Side-chain changes in a nanobody against an N-acetyltransferase domain

The target is an N-acetyltransferase domain-containing protein: MTLRLAEVTAADFDAAIDLKVHPAQEHLVAPVVKSLAEAFVYPGIAWPRLIFDGDRLVGFLMAFLDIDFAGDGTGTDIRSGLWRLNIAAGEQGRGYGRFAVEAVAAEIRRRGGNRLTATWHSGEDGPERFYLRLGFRLTGEMSGDQVVGELALD

The binder starts as this nanobody, numbered sequentially rather than by an antibody scheme: QVQLQESGGGLVQAGGSLRLSCAASGSTIGLFTMGWYRQAPGKQRELVAHSNIFEITKYADSVKGRFTISRDNAKNTVYLQMNSLKPEDTAVYYCNAYVIYTPSTSEQYWGQGTQVTVSS

This is the structural model for those sequences.
Amino acid sequence: MTLRLAEVTAADFDAAIDLKVHPAQEHLVAPVVKSLAEAFVYPGIAWPRLIFDGDRLVGFLMAFLDIDFAGDGTGTDIRSGLWRLNIAAGEQGRGYGRFAVEAVAAEIRRRGGNRLTATWHSGEDGPERFYLRLGFRLTGEMSGDQVVGELALD
Amino acid sequence: QVQLQESGGGLVQAGGSLRLSCAASGSTIGLFTMGWYRQAPGKQRELVAHSNIFEITKYADSVKGRFTISRDNAKNTVYLQMNSLKPEDTAVYYCNAYVIYTPSTSEQYWGQGTQVTVSS
């Protein structure tokens, strides 16, 4: 009902790092503690947020912002997107994933971006249906063994 | 401070294979765009392959289907597998790390290079 993002603070730290995805999904996403360590060392490009439904912690997301995908500093392929999405076990199927994507999209738009990049495992036990239903299109690129998808934001 | 050390270069006959390695120290490569560049005598340094922090890879057209970039994060090492080598692949090959600190702040680090010579 009252979905919101929050920054991770000292008050929420233990709850955040204890957040567990469903055991079947553990191989699909890094634990929150790793994402927070990455955000600590890359504070200008990692954008971590907790997902609350009222006072209940239901998930965690981390966006990446304005990364040079050309890989050479030329600025010819700058992308933002969804880096991590951890929905608490037992909280799937309640629209929290959609909220997370929409919240990242809103932040990208505020920063002047017009697309949202995500990667996922394409196998039957992965989240491909979720991303496709949200309007992502495959780019044809691969990210390791994951596919790359893109959501247009206009 | 990131330091990069290439190895695995050498002399090989046309049609042969080599595997280059680039060992990194001073930081983990998991958050870097890692790449291989090459420079032949009298030519500008050119991109051969790179793998960004999401392991999305890009290759120069001249090497697609023959070269493969990969990472081993446990060994803090990036590799370039070079198959079906041609005399025109002869060059000094350099490892590169592209480090993003903020959206507006980045640095590059280069190895010393390793010579690859492909004889006919």
């Amino acid at each position: 009902m009252t979905l919101r993002l929050a920054e991770v603070t000292a008050a929420d730290f233990d709850a955040a790092i204890d957040l567990k995805v469903h055991p079947a999904q553990e191989h699909l996403v890094a634990p929150v503690v790793k994402s927070l360590a990455e955000a600590f060392v890359y504070p200008g490009i990692a954008w971590p947020r907790l997902i609350f439904d009222g006072d209940r912690l239901v998930g965690f997301l981390m966006a990446f912002l304005d990364i040079d995908f050309a890989g050479d500093g030329t600025g010819t392929d700058i992308r933002s997107g969804l880096w991590r999405l951890n929905i608490a076990a037992g909280e799937q199927g309640r629209g929290y994933g959609r909220f997370a994507v929409e919240a990242v999209a809103a932040e990208i738009r505020r920063r002047g971006g017009n697309r949202l990049t995500a990667t996922w495992h394409s196998g039957e036990d992965g989240p491909e249906r979720f991303y496709l239903r949200l309007g992502f299109r495959l780019t044809g690129e691969m990210s390791g063994d994951q596919v790359v998808g893109e959501l247009a934001l206009d | 401070q990131v330091q990069l050390q290439e190895s695995g270069g050498g002399l090989v006959q046309a049609g042969g294979s080599l595997r280059l390695s680039c060992a990194a120290s001073g930081s983990t490569i998991g958050l870097f765009t890692m790449g291989w560049y090459r420079q032949a005598p009298g030519k500008q340094r050119e991109l051969v392959a790179h793998s960004n922090i999401f392991e999305i890879t890009k290759y120069a057209d001249s090497v697609k289907g023959r070269f493969t970039i990969s990472r081993d994060n446990a060994k803090n090492t990036v590799y370039l597998q070079m198959n079906s080598l041609k005399p025109e692949d002869t060059a000094v090959y350099y490892c590169n790390a592209y480090v993003i600190y903020t959206p507006s702040t980045s640095e590059q680090y280069w190895g010393q290079g390793t010579q690859v010579t492909v004889s006919s």

Nothing here is measured; all structures and effects on binding are model predictions.

The first trial changes the binder's F32, which grazes the target's Y42, and Y98, which rests on the target's G71. With F32Y and Y98L included, the binder is predicted to underperform the starting design. Y32 still only grazes Y42, while L98 makes no steady contact. Losing the ring against G71 may outweigh a new backbone hydrogen bond from the binder's Y101 to G44.

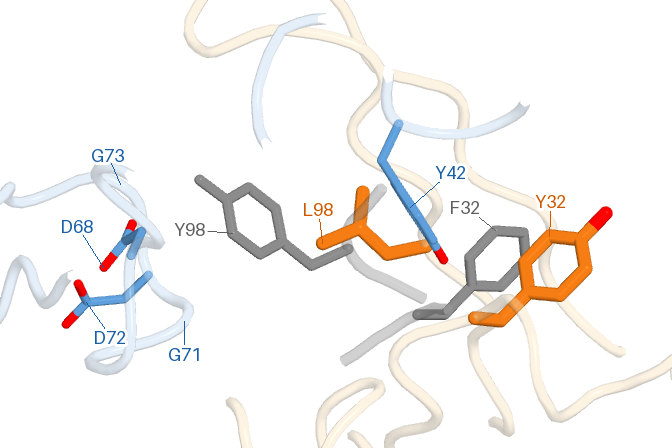
F32Y and Y98L near the target's Y42 and G71, with old side chains gray, new ones orange and target residues blue. In every panel, a dashed line is a polar contact in that particular model; some don't hold up in repeat predictions, and the text doesn't count them.

The second trial combines F54Y with T102S. In CDR2, F54 nestles among the target's F64, I67, F69 and W83; in CDR3, T102 has no steady partner. The pair seems to diminish predicted affinity sharply. No reliable pose emerges, although a hydroxyl would plausibly be costly in that hydrophobic cluster.

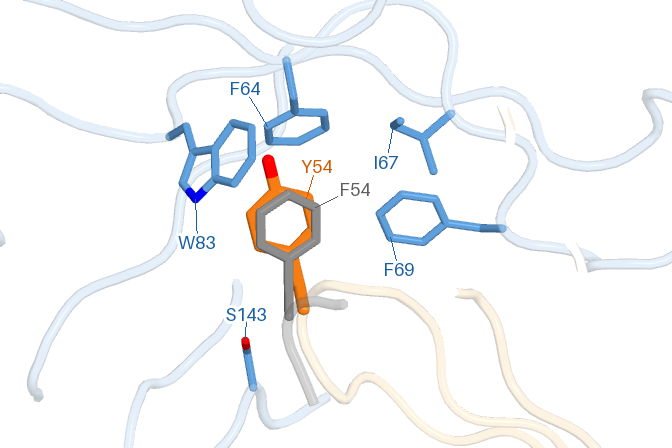
F54Y with the target's F64, I67, F69 and W83.

Next come E55G, I56G and Y98R, replacing residues that lie against the target's G144, its F69, E141, S143 and V148, and its G71, respectively. Predicted affinity stays about the same. G55 keeps the backbone hydrogen bond to G144, G56 makes one to S143, and R98 bonds to the backbone of G71. These bonds may offset the lost packing.

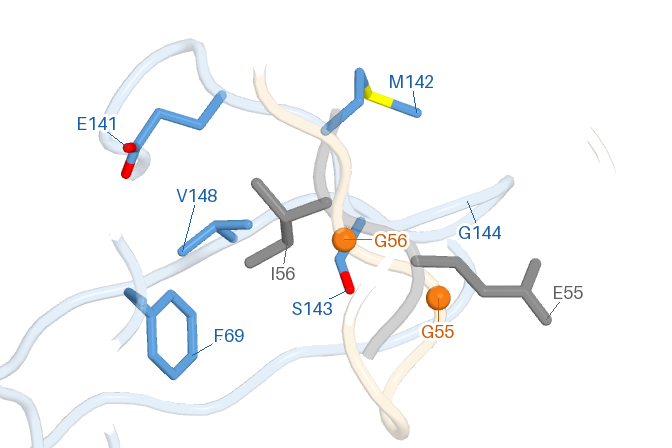
E55G and I56G with the target's F69, S143, G144 and V148.

The fourth trial makes I53M, F54Y and I100V, at residues touching the target's W83, hydrophobic cluster and I45, respectively. The model flags affinity as down. Again there is no trustworthy pose, which casts suspicion on the recurring F54Y without isolating it.

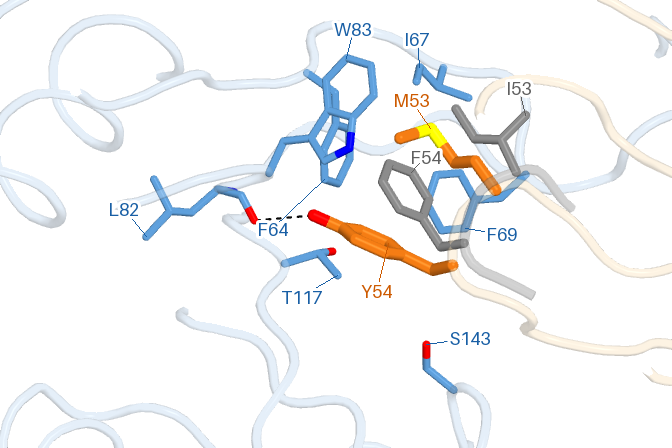
I53M and F54Y with the target's F64, I67, F69 and W83.

I56K and P103S alter the isoleucine beside the target's F69 and V148 and a CDR3 proline resting on its G44. The predicted effect on binding is strongly unfavorable. The complex is too uncertain to show whether the added charge or the loosened loop is responsible.

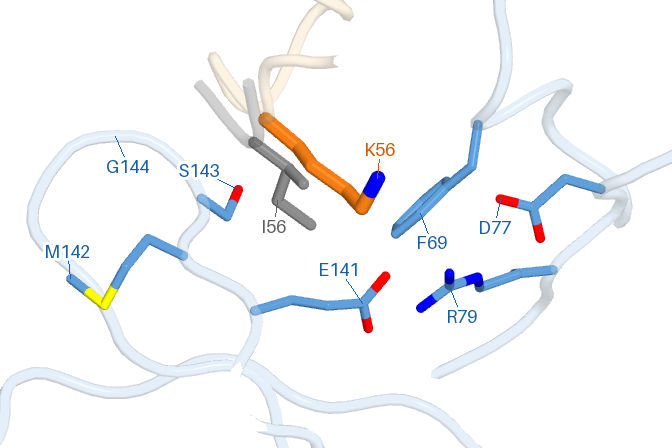
I56K with the target's F69, E141 and S143.

The sixth trial pairs Y98R, opposite the target's G71, with Y101F, whose tyrosine brushes target residues 42 to 44. With both included, the binder is expected to track the starting design closely. R98 leans on D72 and F101 grazes I45 and D66, apparently trading like for like.

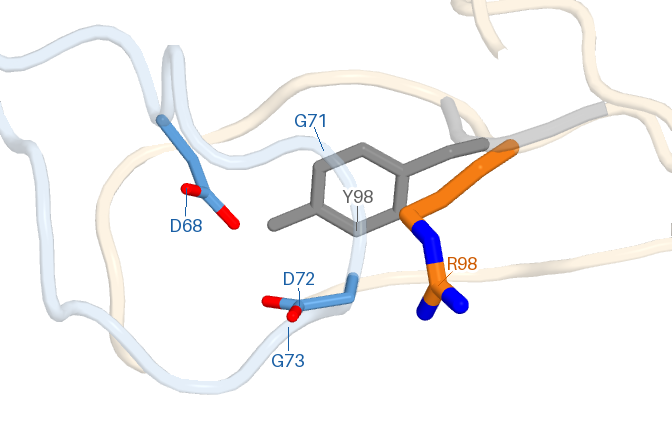
Y98R with the target's D68, G71 and D72.

F32Y and N52R replace residues that only skim the target's Y42 and F69, respectively. Together they seem to enhance predicted affinity, giving the best design so far. Y32 has no steady contact, but R52 forms salt bridges with D77 and E141 and a hydrogen bond to the backbone of F69. These probably explain the gain, despite the like charge of the target's nearby R79.

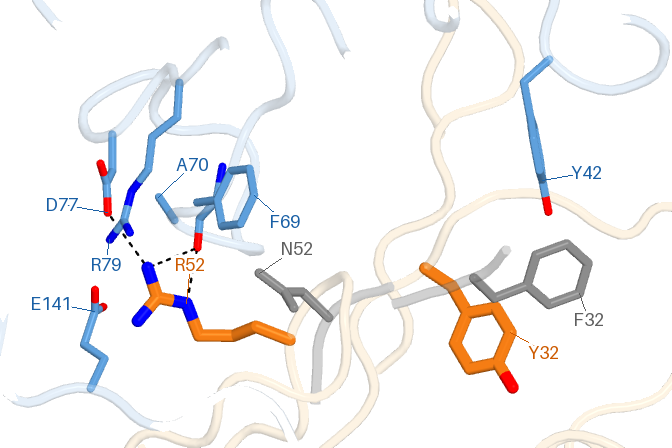
F32Y and N52R with the target's Y42, F69, D77, R79 and E141.

On that background, I29T and T102G change a CDR1 residue with no steady contact and a CDR3 residue grazing the target's I45. Predicted affinity goes up, and both are kept. T29 brushes Y42 and G102 still grazes I45, while the binder's R52 gives up both salt bridges and settles against A70. The contacts do not clearly explain the improvement.

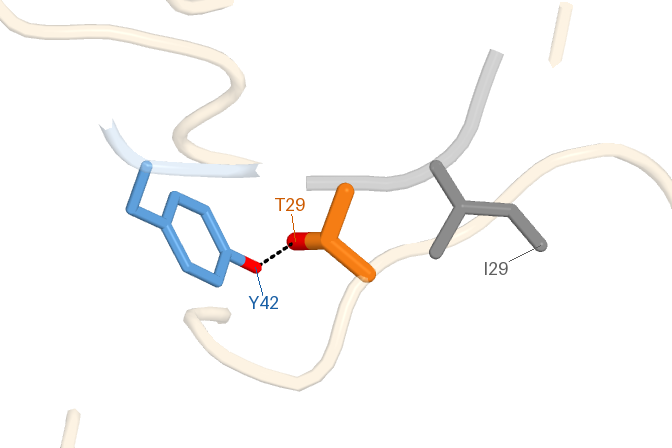
I29T with the target's Y42.

The ninth trial makes two reversions, Y32F and R52N, together with Q108N. Beforehand, Y32 has no steady partner, R52 packs and hydrogen-bonds at the target's A70, and Q108 skims its D72. Modelled affinity registers as up, and all three are carried forward. The pose shifts: F32 now packs against I45, I67 and F69, and N108 bonds to the backbone of G71. The binder's T29 and G30 engage V41 as its L31 loses its hold on Y42 and W83. The new seating probably helps, though no single change can be credited.

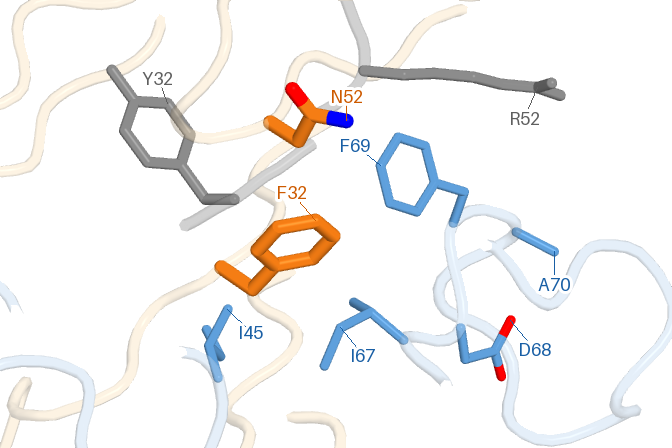
Y32F and R52N with the target's I45, I67, F69 and A70.

Y98K alone replaces a ring now lying on the target's D68 and G71. The model's verdict on binding is strongly unfavorable. K98 forms a salt bridge with D68, but the binder loses the N108 bond to G71 and the packing of I100 on G44. An exposed ion pair seems a poor substitute for the ring in this pose.

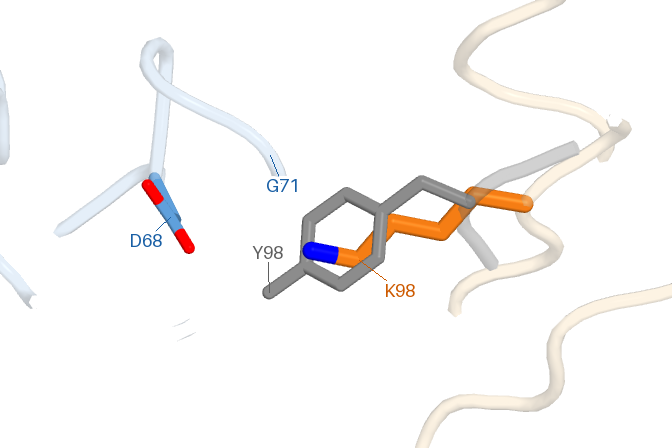
Y98K with the target's D68 and G71.

L31V shortens a side chain that now only brushes the target's Y42. With it, the binder is predicted to roughly match the best design so far. V31 touches Y42 just as lightly, suggesting that this position now contributes little, and L31 stays.

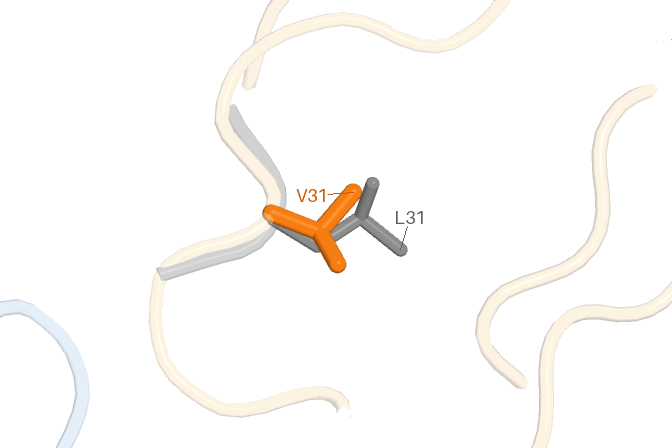
L31V, with no target residue close enough to be drawn.

The twelfth trial combines I53V, E55I and Y98R, at residues contacting the target's Y42 and W83, its G144, and its D68 and G71, respectively. The set seems to weaken predicted affinity greatly. V53 and I55 retain those contacts and R98 forms a salt bridge with D68, but the binder's T29 and G30 release V41 and its F32 leaves F69. The cost may therefore lie in unseating CDR1.

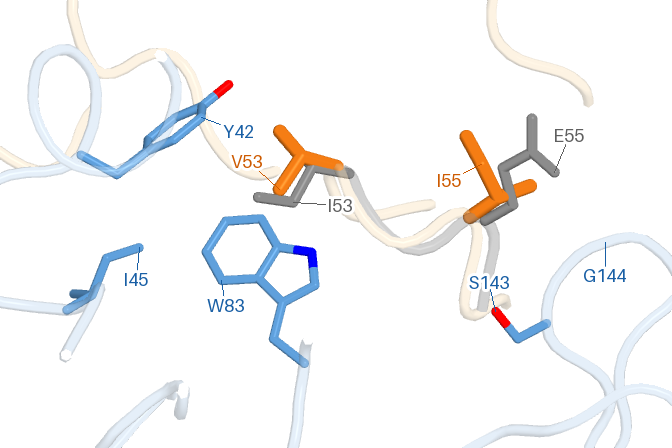
I53V and E55I with the target's Y42, W83 and G144.

T29S and Y98R change the threonine packed against the target's V41 and P43 and the ring over its D68 and G71. Predicted affinity falls. Lacking the methyl group, S29 only grazes V41. R98 touches G71 and bonds to the backbone of D68, yet the N108 and I100 contacts lost with Y98K vanish again. Arginine, tolerated in the starting design, may suit the shifted pose less well.

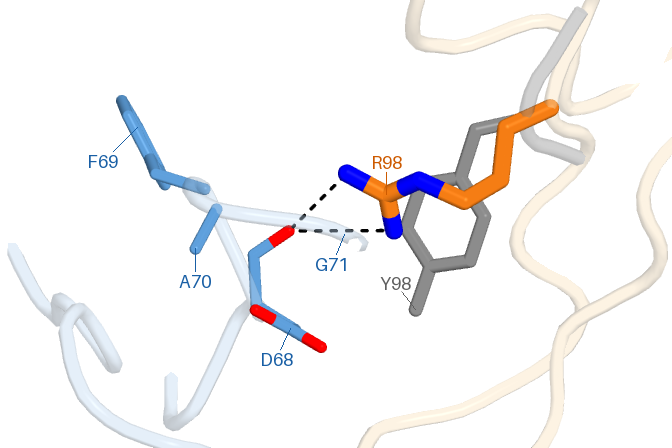
Y98R with the target's D68 and G71.

I53R and E55T replace the isoleucine on the target's Y42 and W83 and the glutamate backbone-bonded to its G144. The model marks affinity as sharply down. R53 keeps Y42 but loses W83, T55 loses the backbone bond, and CDR1 again releases V41. A charge may fit poorly at this aromatic patch, though the two effects cannot be separated.

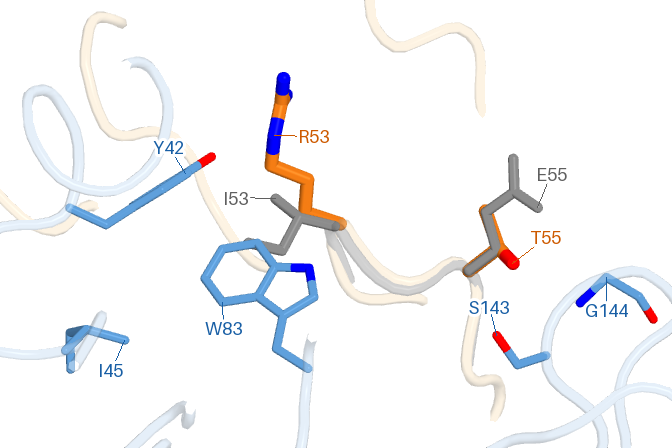
I53R and E55T with the target's Y42, W83 and G144.

F32L alone replaces the ring spanning the target's I45, I67 and F69. Its computed effect on binding is highly unfavorable. L32 reaches only I67, the binder's G30 loses its bond to V41, and its I100 leaves G44 and I67. Leucine appears too small to fill the site and support the neighboring contacts.

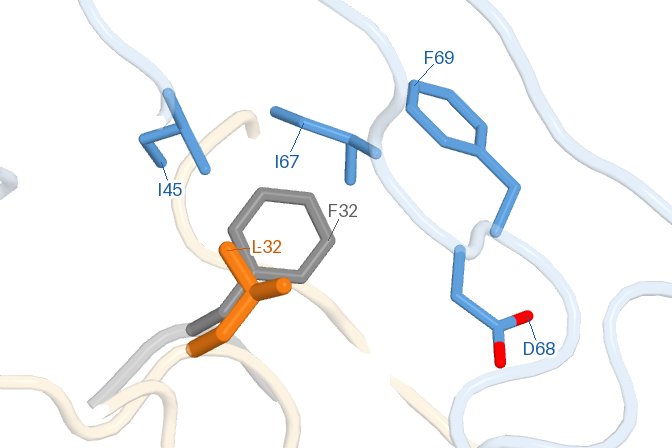
F32L with the target's I45, I67 and F69.

T33I changes a CDR1 threonine with no steady target contact. As long as it is included, the binder is predicted to outbind the best design so far, so it is kept. I33 packs against the target's F69, and exchanging a hydroxyl for a larger nonpolar group probably extends the hydrophobic interface beside F32.

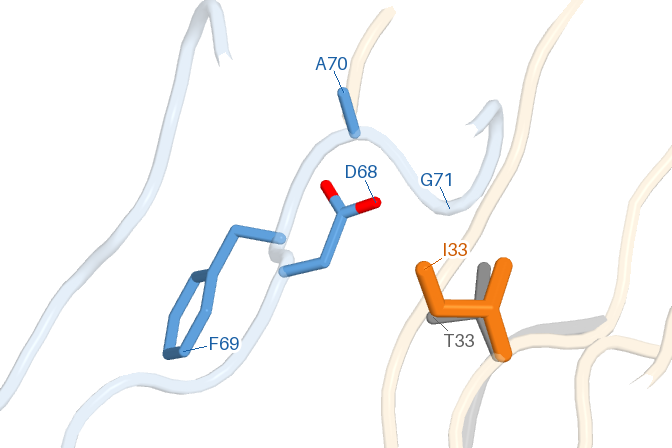
T33I with the target's D68, F69, A70 and G71.

The best design overall carries I29T, T33I, T102G and Q108N. It has a confidently modelled interface and is predicted to bind far better than the start: QVQLQESGGGLVQAGGSLRLSCAASGSTTGLFIMGWYRQAPGKQRELVAHSNIFEITKYADSVKGRFTISRDNAKNTVYLQMNSLKPEDTAVYYCNAYVIYGPSTSENYWGQGTQVTVSS

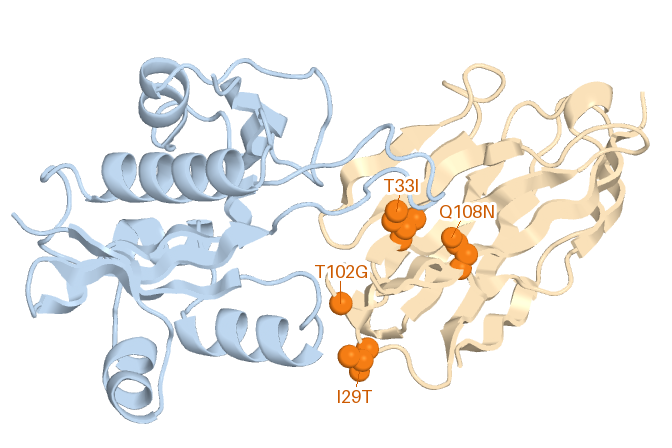
The final complex, with the target pale blue, the binder pale orange and side chains that differ from the start as orange spheres.

The predictions favor a binder that covers the target's hydrophobic surface around F69 and W83 with nonpolar side chains. That means phenylalanine at binder positions 32 and 54 and isoleucine at 33, supported by I53 on Y42 and W83 and by I100 on I45 and I67. At the edges, the target's loops offer backbone hydrogen bonds, from V41 to the binder's G30, G144 to E55, and G71 to N108. Threonine at 29 and tyrosine at 98 supply packing beside these bonds, while position 31 accepts leucine or valine.

In the final pose, the predictions argue most clearly against shrinking F32 to leucine or trading Y98 for lysine, even to gain a salt bridge. Less certainly, since these changes never appear alone, they disfavor a hydroxyl on F54, positive charge at 53 or 56, and branched side chains at 55.